Researcher: The target is FliS, the flagellar export chaperone from Sporosarcina: MKKVDIHRAARRYKENDYTTLSSIEYVLRLIDECQHHVEFCQTAISADDRDALYESSAKAQQLLFELMATVNGRTLEGGRLTTFYIYLNQRLVEARLQKKSVPLQEVTGHLKEMKNAWEIARQKSRQQNFQSGWV

The starting minibinder is: MDEEDKRILRRVAEQLLERIERLLRDNEEEGGLTPEDVEELKEIREALEEFLENPDAPVDRSDHKALFKAQMIVDELQEKRRRA

Predicted complex (target, then binder):
């Protein structure tokens, strides 16, 4: 499927919605937790453990839904990001149903790109707070 | 909305419809779902059919959430049947 430029979407979202440092850190925590559960899905596939696969994928899915809920869908960039979370969930579902790693590897790669984009946003936010004398 | 985004949502809705039809068929043959579960699947099916019949209708935040929730509900009911 079409790749979404997560770095651009994350930057545009932050710039348009006045994201605070605490909001950025919340999104980063959700991404990090999602990454861990997707990693557990890979382990479950390798172990042929259907119950573990369902449990881990369901938790990752709930985190993707929560990530989607943090987006302001009224902007074009927000709408694209929201559609992207639905796409990631579809790939996660396909990995679970087919017991295949390829869709899951795509999810893993996109989460890594998102994390990097939000880390840059966090660093910029910390730099701005330090330069303004905010303490 | 971008045409690629519309294609993505359309594919998700189409796949969900196929899964719902399979769940309903399998439930008729083997059971595992309550009448309330079946009614919920039929309501989701109707909403997905309406979504696909109106490709030019605007898509808002509630539509995105409803589609994602539909994915989660279908996943839950499929697992419920598997364990039954």

Modeller: All structures and binding effects here are computed, not measured.

Researcher: The first step puts leucine in place of binder Asp5, which pairs with target Arg80 and touches Thr83, and methionine in place of Arg19, beside target Arg96 and Leu97. Is predicted binding poorer, as my colleague thinks?

Modeller: Yes, far poorer, so the starting design stays. No reliable binding arrangement emerges. Losing the salt bridge may matter, but the mutations' effects can't be separated.

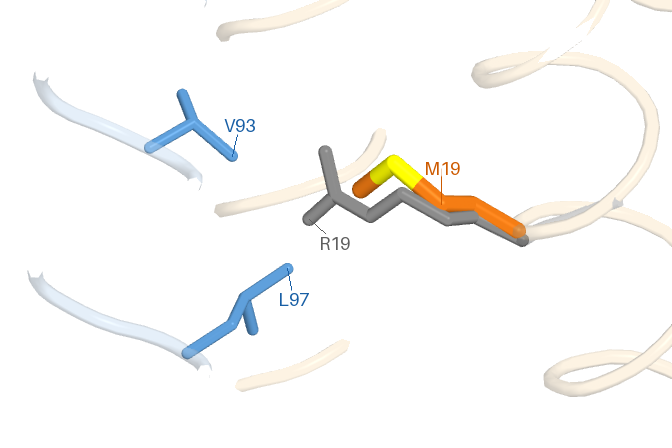
Methionine (orange) in place of Arg19 (gray), overlaid on the earlier pose, with target Val93 and Leu97 (blue). Only one of the repeated predictions is pictured each time, with dashes for its possible hydrogen bonds; the description keeps to bonds found in a majority of the models.

Researcher: Binder His64, in helix 3, touches target Thr82 and Ile86 and hydrogen-bonds to Thr83. With lysine in its place, is modelled binding more or less avid?

Modeller: More avid, it seems, making this the running best. Lysine keeps those contacts and hydrogen-bonds to target Gly79's backbone, while binder Arg82 gains contact with target Arg50. A longer, positive side chain probably suits this spot.

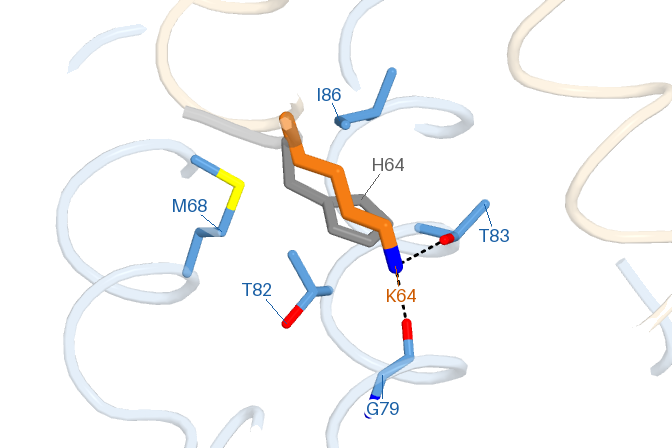
Lysine in place of His64, with target Gly79, Thr82, Thr83 and Ile86.

Researcher: Tell me whether alanine in place of binder Gln15, which hydrogen-bonds to target Gln90, affects predicted binding.

Modeller: It doesn't appear to, so glutamine stays. Alanine only grazes Gln90, suggesting the hydrogen bond adds little.

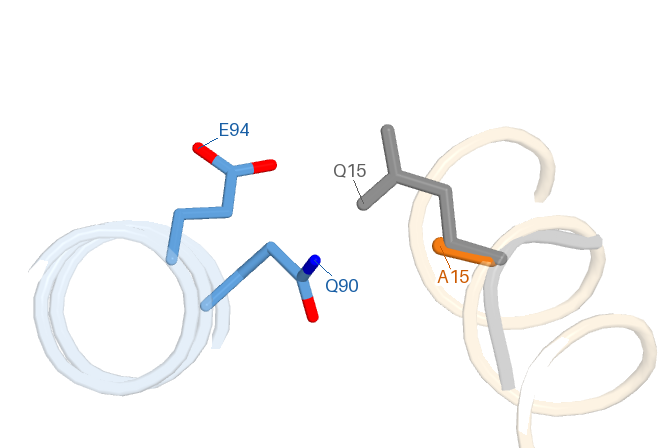
Alanine in place of Gln15, with target Gln90 and Glu94.

Researcher: Next is aspartate in place of Glu50, in binder helix 2, without lasting target contact. My colleague expects weaker binding. Do you?

Modeller: No, predicted binding is comparable, and glutamate stays. The shorter acid doesn't engage the target either.

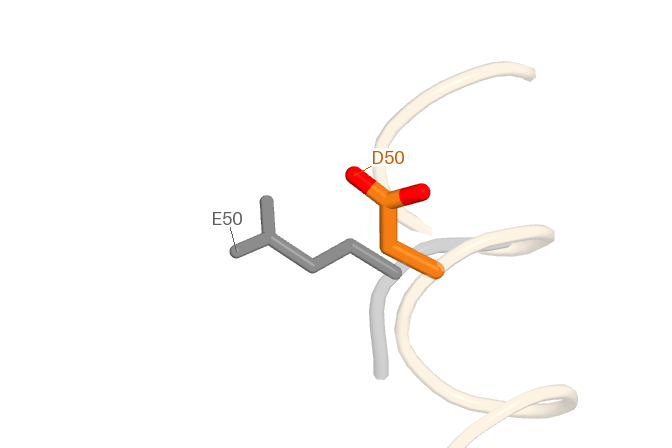
Aspartate in place of Glu50, with no target residue nearby.

Researcher: Binder Arg61 hydrogen-bonds to the target backbone at Ala69 and Val71, and binder Lys65 lies against target Phe65 and Met68. With glutamine in place of Arg61 and isoleucine in place of Lys65, does modelled affinity rise or fall?

Modeller: It rises in the prediction, and both carry forward. Glutamine touches target Gly73 and hydrogen-bonds to Thr82. Isoleucine keeps lysine's hydrophobic neighbours and may suit them better, though neither mutation can be credited alone.

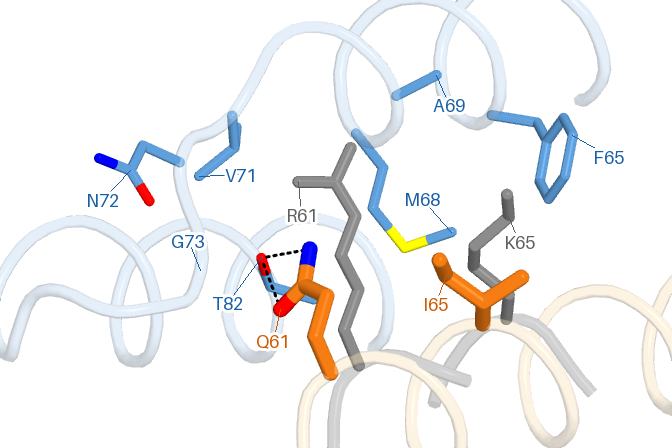
Glutamine in place of Arg61 and isoleucine in place of Lys65, with target Phe65, Met68, Gly73 and Thr82.

Researcher: Binder Leu9 touches target Thr83 and Ile86, while binder Phe68 nestles among target Gln61, Leu64, Phe65, Met68, Ile86 and Asn89. Does tyrosine in place of each affect binding?

Modeller: It seems to: predicted binding weakens greatly, and both are dropped. The complex can't be modelled confidently. Either site might lack room for tyrosine or a partner for its hydroxyl.

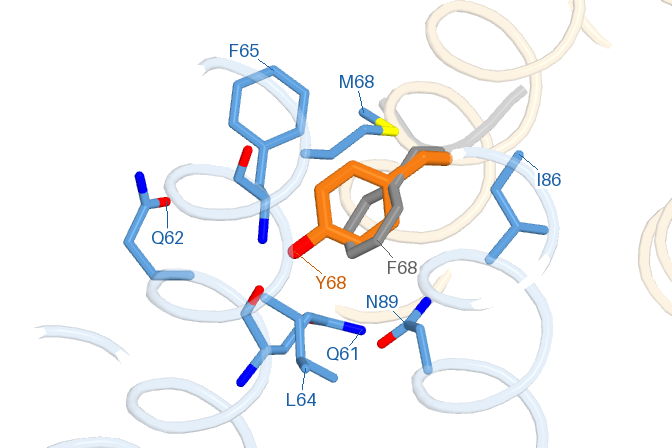
Tyrosine in place of Phe68, overlaid on the earlier pose, with target Leu64, Phe65, Met68 and Ile86.

Researcher: Is my colleague right to expect poorer binding with alanine in place of Glu46, in binder helix 2, which lacks stable target contacts?

Modeller: No, computed binding is similar, so glutamate remains. Alanine also sits clear. Binder Phe68 and Met72 lose contact with target Gln61, apparently at little cost.

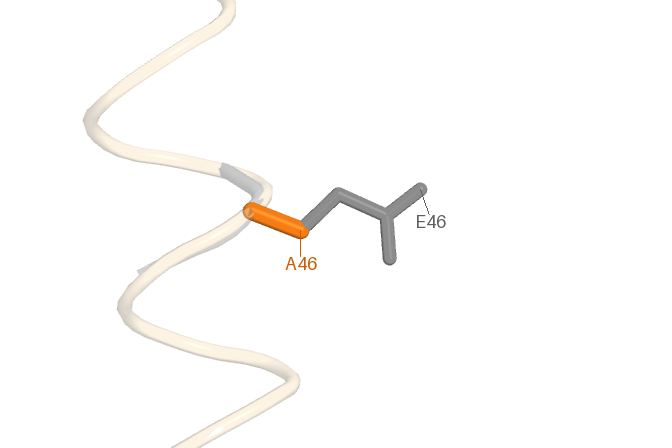
Alanine in place of Glu46, with no target residue nearby.

Researcher: Binder Lys6, in helix 1, has no persistent target partner. With arginine in its place, is predicted binding tighter or looser?

Modeller: Apparently neither, and lysine stays. Arginine preserves the charge and likewise finds no partner.

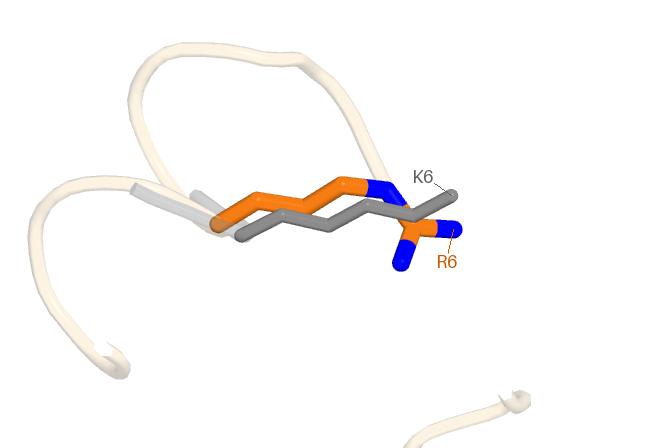
Arginine in place of Lys6, with no target residue nearby.

Researcher: Binder Glu79, in helix 3, rests against target Tyr54, near the similarly charged Asp51. Tell me whether valine in its place matters.

Modeller: It seems to: predicted binding weakens, so glutamate stays. Valine still touches Tyr54, but binder Arg82 loses its contact with target Arg50 and its salt bridge to Asp51. Glutamate may help balance this charged cluster, though the contacts don't establish the cause.

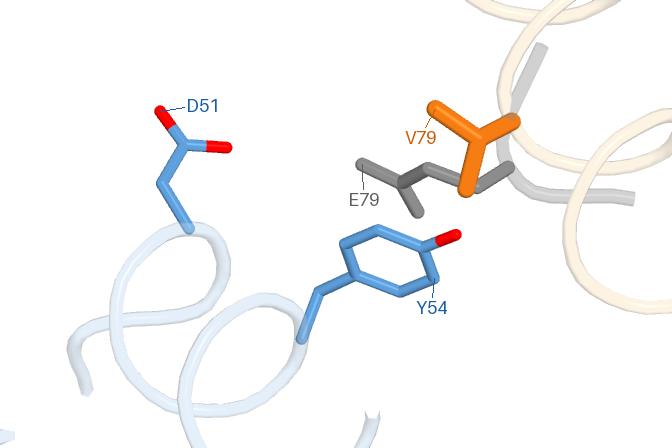
Valine in place of Glu79, with target Asp51 and Tyr54.

Researcher: Now take asparagine in place of binder Asp5, which bridges to target Arg80 and touches Thr83, and lysine in place of binder Glu79, by target Tyr54 and Asp51. My colleague predicts poorer binding. Your opinion?

Modeller: Your colleague is right: modelled binding is much poorer, and neither is kept. Asparagine touches Arg80 and Thr83 without the salt bridge, and lysine touches Tyr54. Losing negative charge near target arginines may hurt, but each mutation's share is unknown.

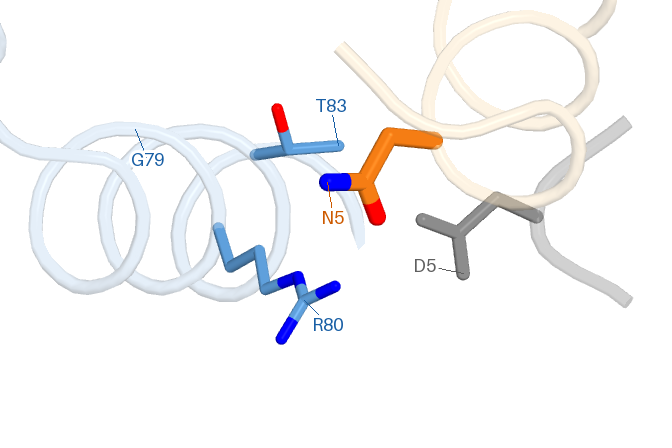
Asparagine in place of Asp5, with target Gly79, Arg80 and Thr83.

Researcher: Binder Glu76 just brushes target Tyr54. With aspartate in its place, is computed binding more or less avid?

Modeller: It looks unchanged, so glutamate stays. Aspartate hydrogen-bonds to Tyr54, while binder Phe68 and Met72 lose touch with target Gln61, perhaps offsetting any gain.

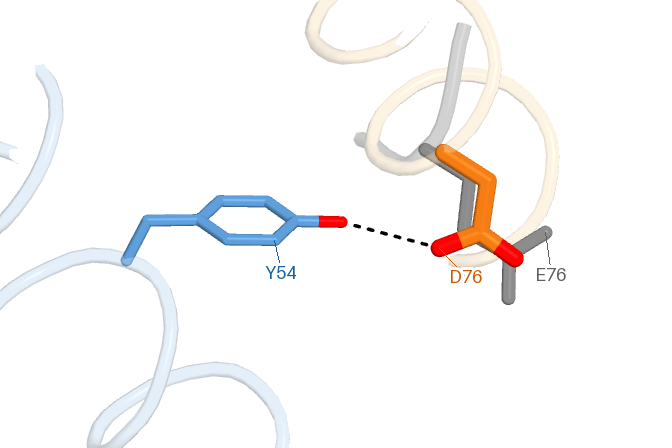
Aspartate in place of Glu76, with target Tyr54.

Researcher: Does lysine in place of Glu30, in binder helix 1 and off the interface, affect predicted binding?

Modeller: It doesn't appear to, and isn't kept. Lysine also makes no lasting contact, probably leaving the charge reversal unfelt.

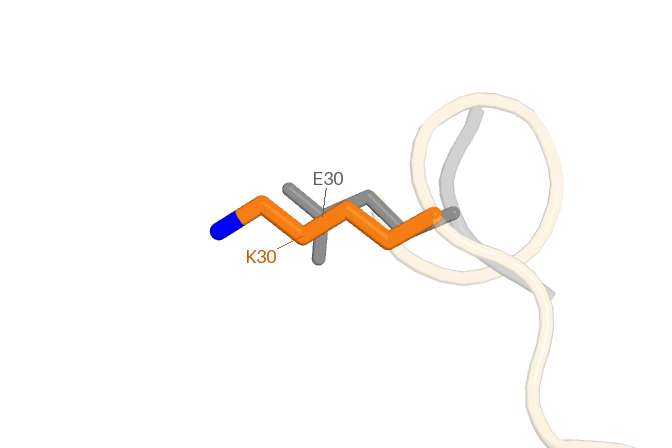
Lysine in place of Glu30, with no target residue nearby.

Researcher: Binder Lys64 hydrogen-bonds to target Gly79 and Thr83 and touches Thr82 and Ile86. Does arginine in its place weaken binding, as my colleague expects?

Modeller: No, predicted binding is comparable, and lysine remains. Arginine lies against Gly79, Thr82 and Ile86 without those hydrogen bonds, suggesting reach and charge matter more.

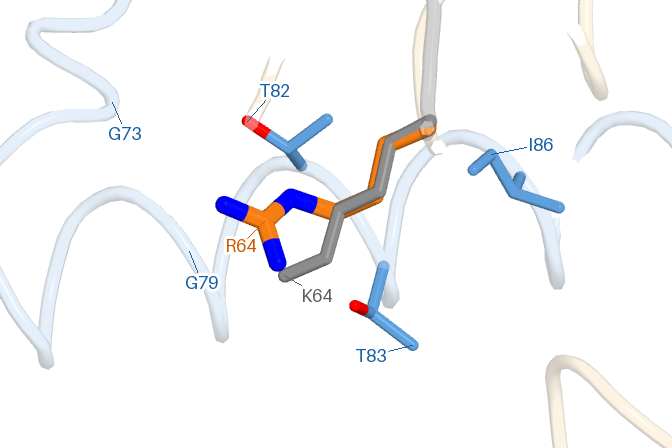
Arginine in place of Lys64, with target Gly79, Thr82, Thr83 and Ile86.

Researcher: Binder Asp2, in a loop, forms a salt bridge with target Arg80, and binder Gln61 contacts target Gly73 and Thr82. With glutamate in place of Asp2 and tyrosine in place of Gln61, does modelled affinity rise or fall?

Modeller: Apparently neither, so the running best stands. The binder shifts: glutamate merely touches Arg80, and tyrosine touches Thr82 and hydrogen-bonds to target Met68's backbone. Binder Lys64 trades packing against Thr82 for a hydrogen bond. These changes may cancel.

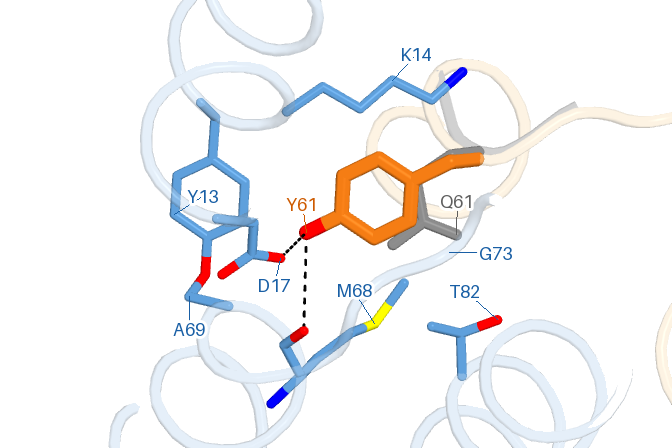
Tyrosine in place of Gln61, with the old binder overlaid on the new pose, near target Met68, Gly73 and Thr82.

Researcher: Binder Arg19, in helix 1, touches target Leu97 near the positive Arg96. Tell me whether glutamine in its place affects binding.

Modeller: It seems to: predicted binding improves, giving a new running best. Glutamine only skims target Val93 and Leu97, so relief of charge repulsion is the likely reason. Binder Gln15 also settles against target Gln90, binder Gln71 trades hydrogen bonds to target Asn89 and Gln90 for contact with Val93, and binder Met72 leaves target Gln61.

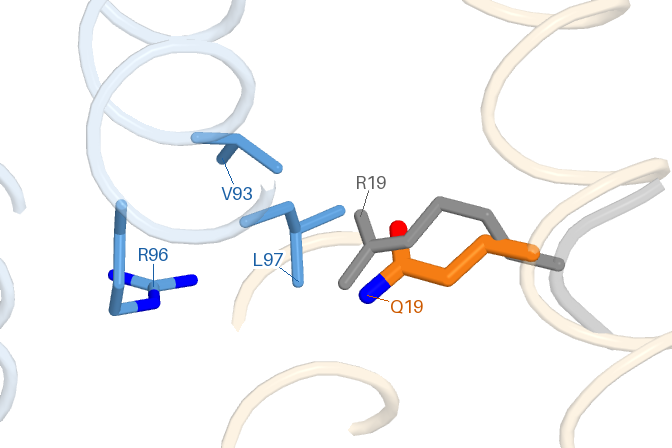
Glutamine in place of Arg19, with target Val93, Arg96 and Leu97.

Researcher: Binder Arg82 bridges to target Asp51 and touches the like-charged Arg50. My colleague expects poorer binding with asparagine in its place. Is that so?

Modeller: No, computed binding is comparable, and arginine stays. Asparagine scarcely reaches Arg50, but binder Glu79 now pairs with that residue and binder Asp5 hydrogen-bonds to target Thr83, possibly compensating.

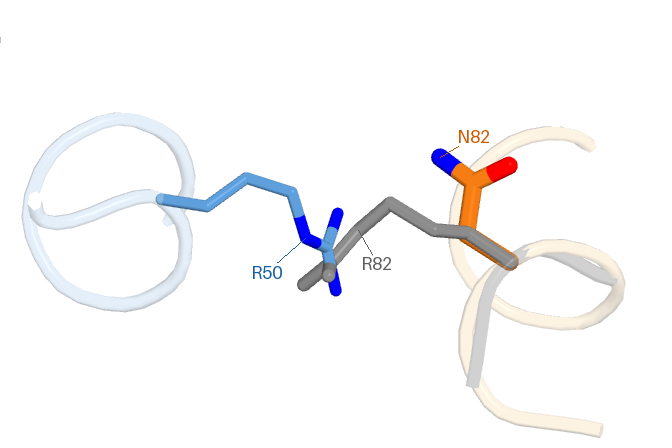
Asparagine in place of Arg82, with the old binder overlaid on the new pose, near target Arg50.

Researcher: Which design is best overall?

Modeller: The one carrying Gln19, Gln61, Lys64 and Ile65, predicted to bind far better than the start, with a confidently modelled interface: MDEEDKRILRRVAEQLLEQIERLLRDNEEEGGLTPEDVEELKEIREALEEFLENPDAPVDQSDKIALFKAQMIVDELQEKRRRA

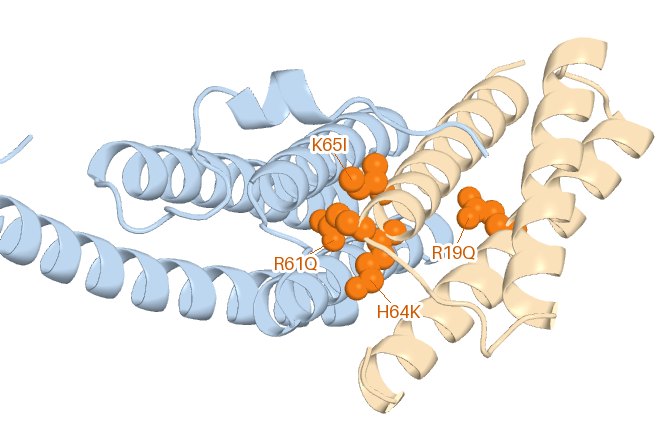
The final complex, with the target pale blue, the binder pale orange and mutated side chains as orange spheres.

Researcher: What does this target want from a binder?

Modeller: The predictions favor a hydrophobic face from helices 1 and 3. Binder Ile8, Leu9 and Val12 cover the area around target Ile86, while binder Ile65, Phe68 and Met72 gather around target Phe65. Alongside, they favor a long positive side chain at binder position 64, glutamine at 61 together with isoleucine at 65, and neutral glutamine at 19. Binder Asp2 and Asp5 meet target Arg80, and binder Asp75 pairs with target Arg96.

They argue against arginine at binder position 19, valine at 79 and tyrosines at both 9 and 68. Keeping Asp5 looks prudent, although it only changes alongside other mutations. Mutations away from the interface offer no predicted gain.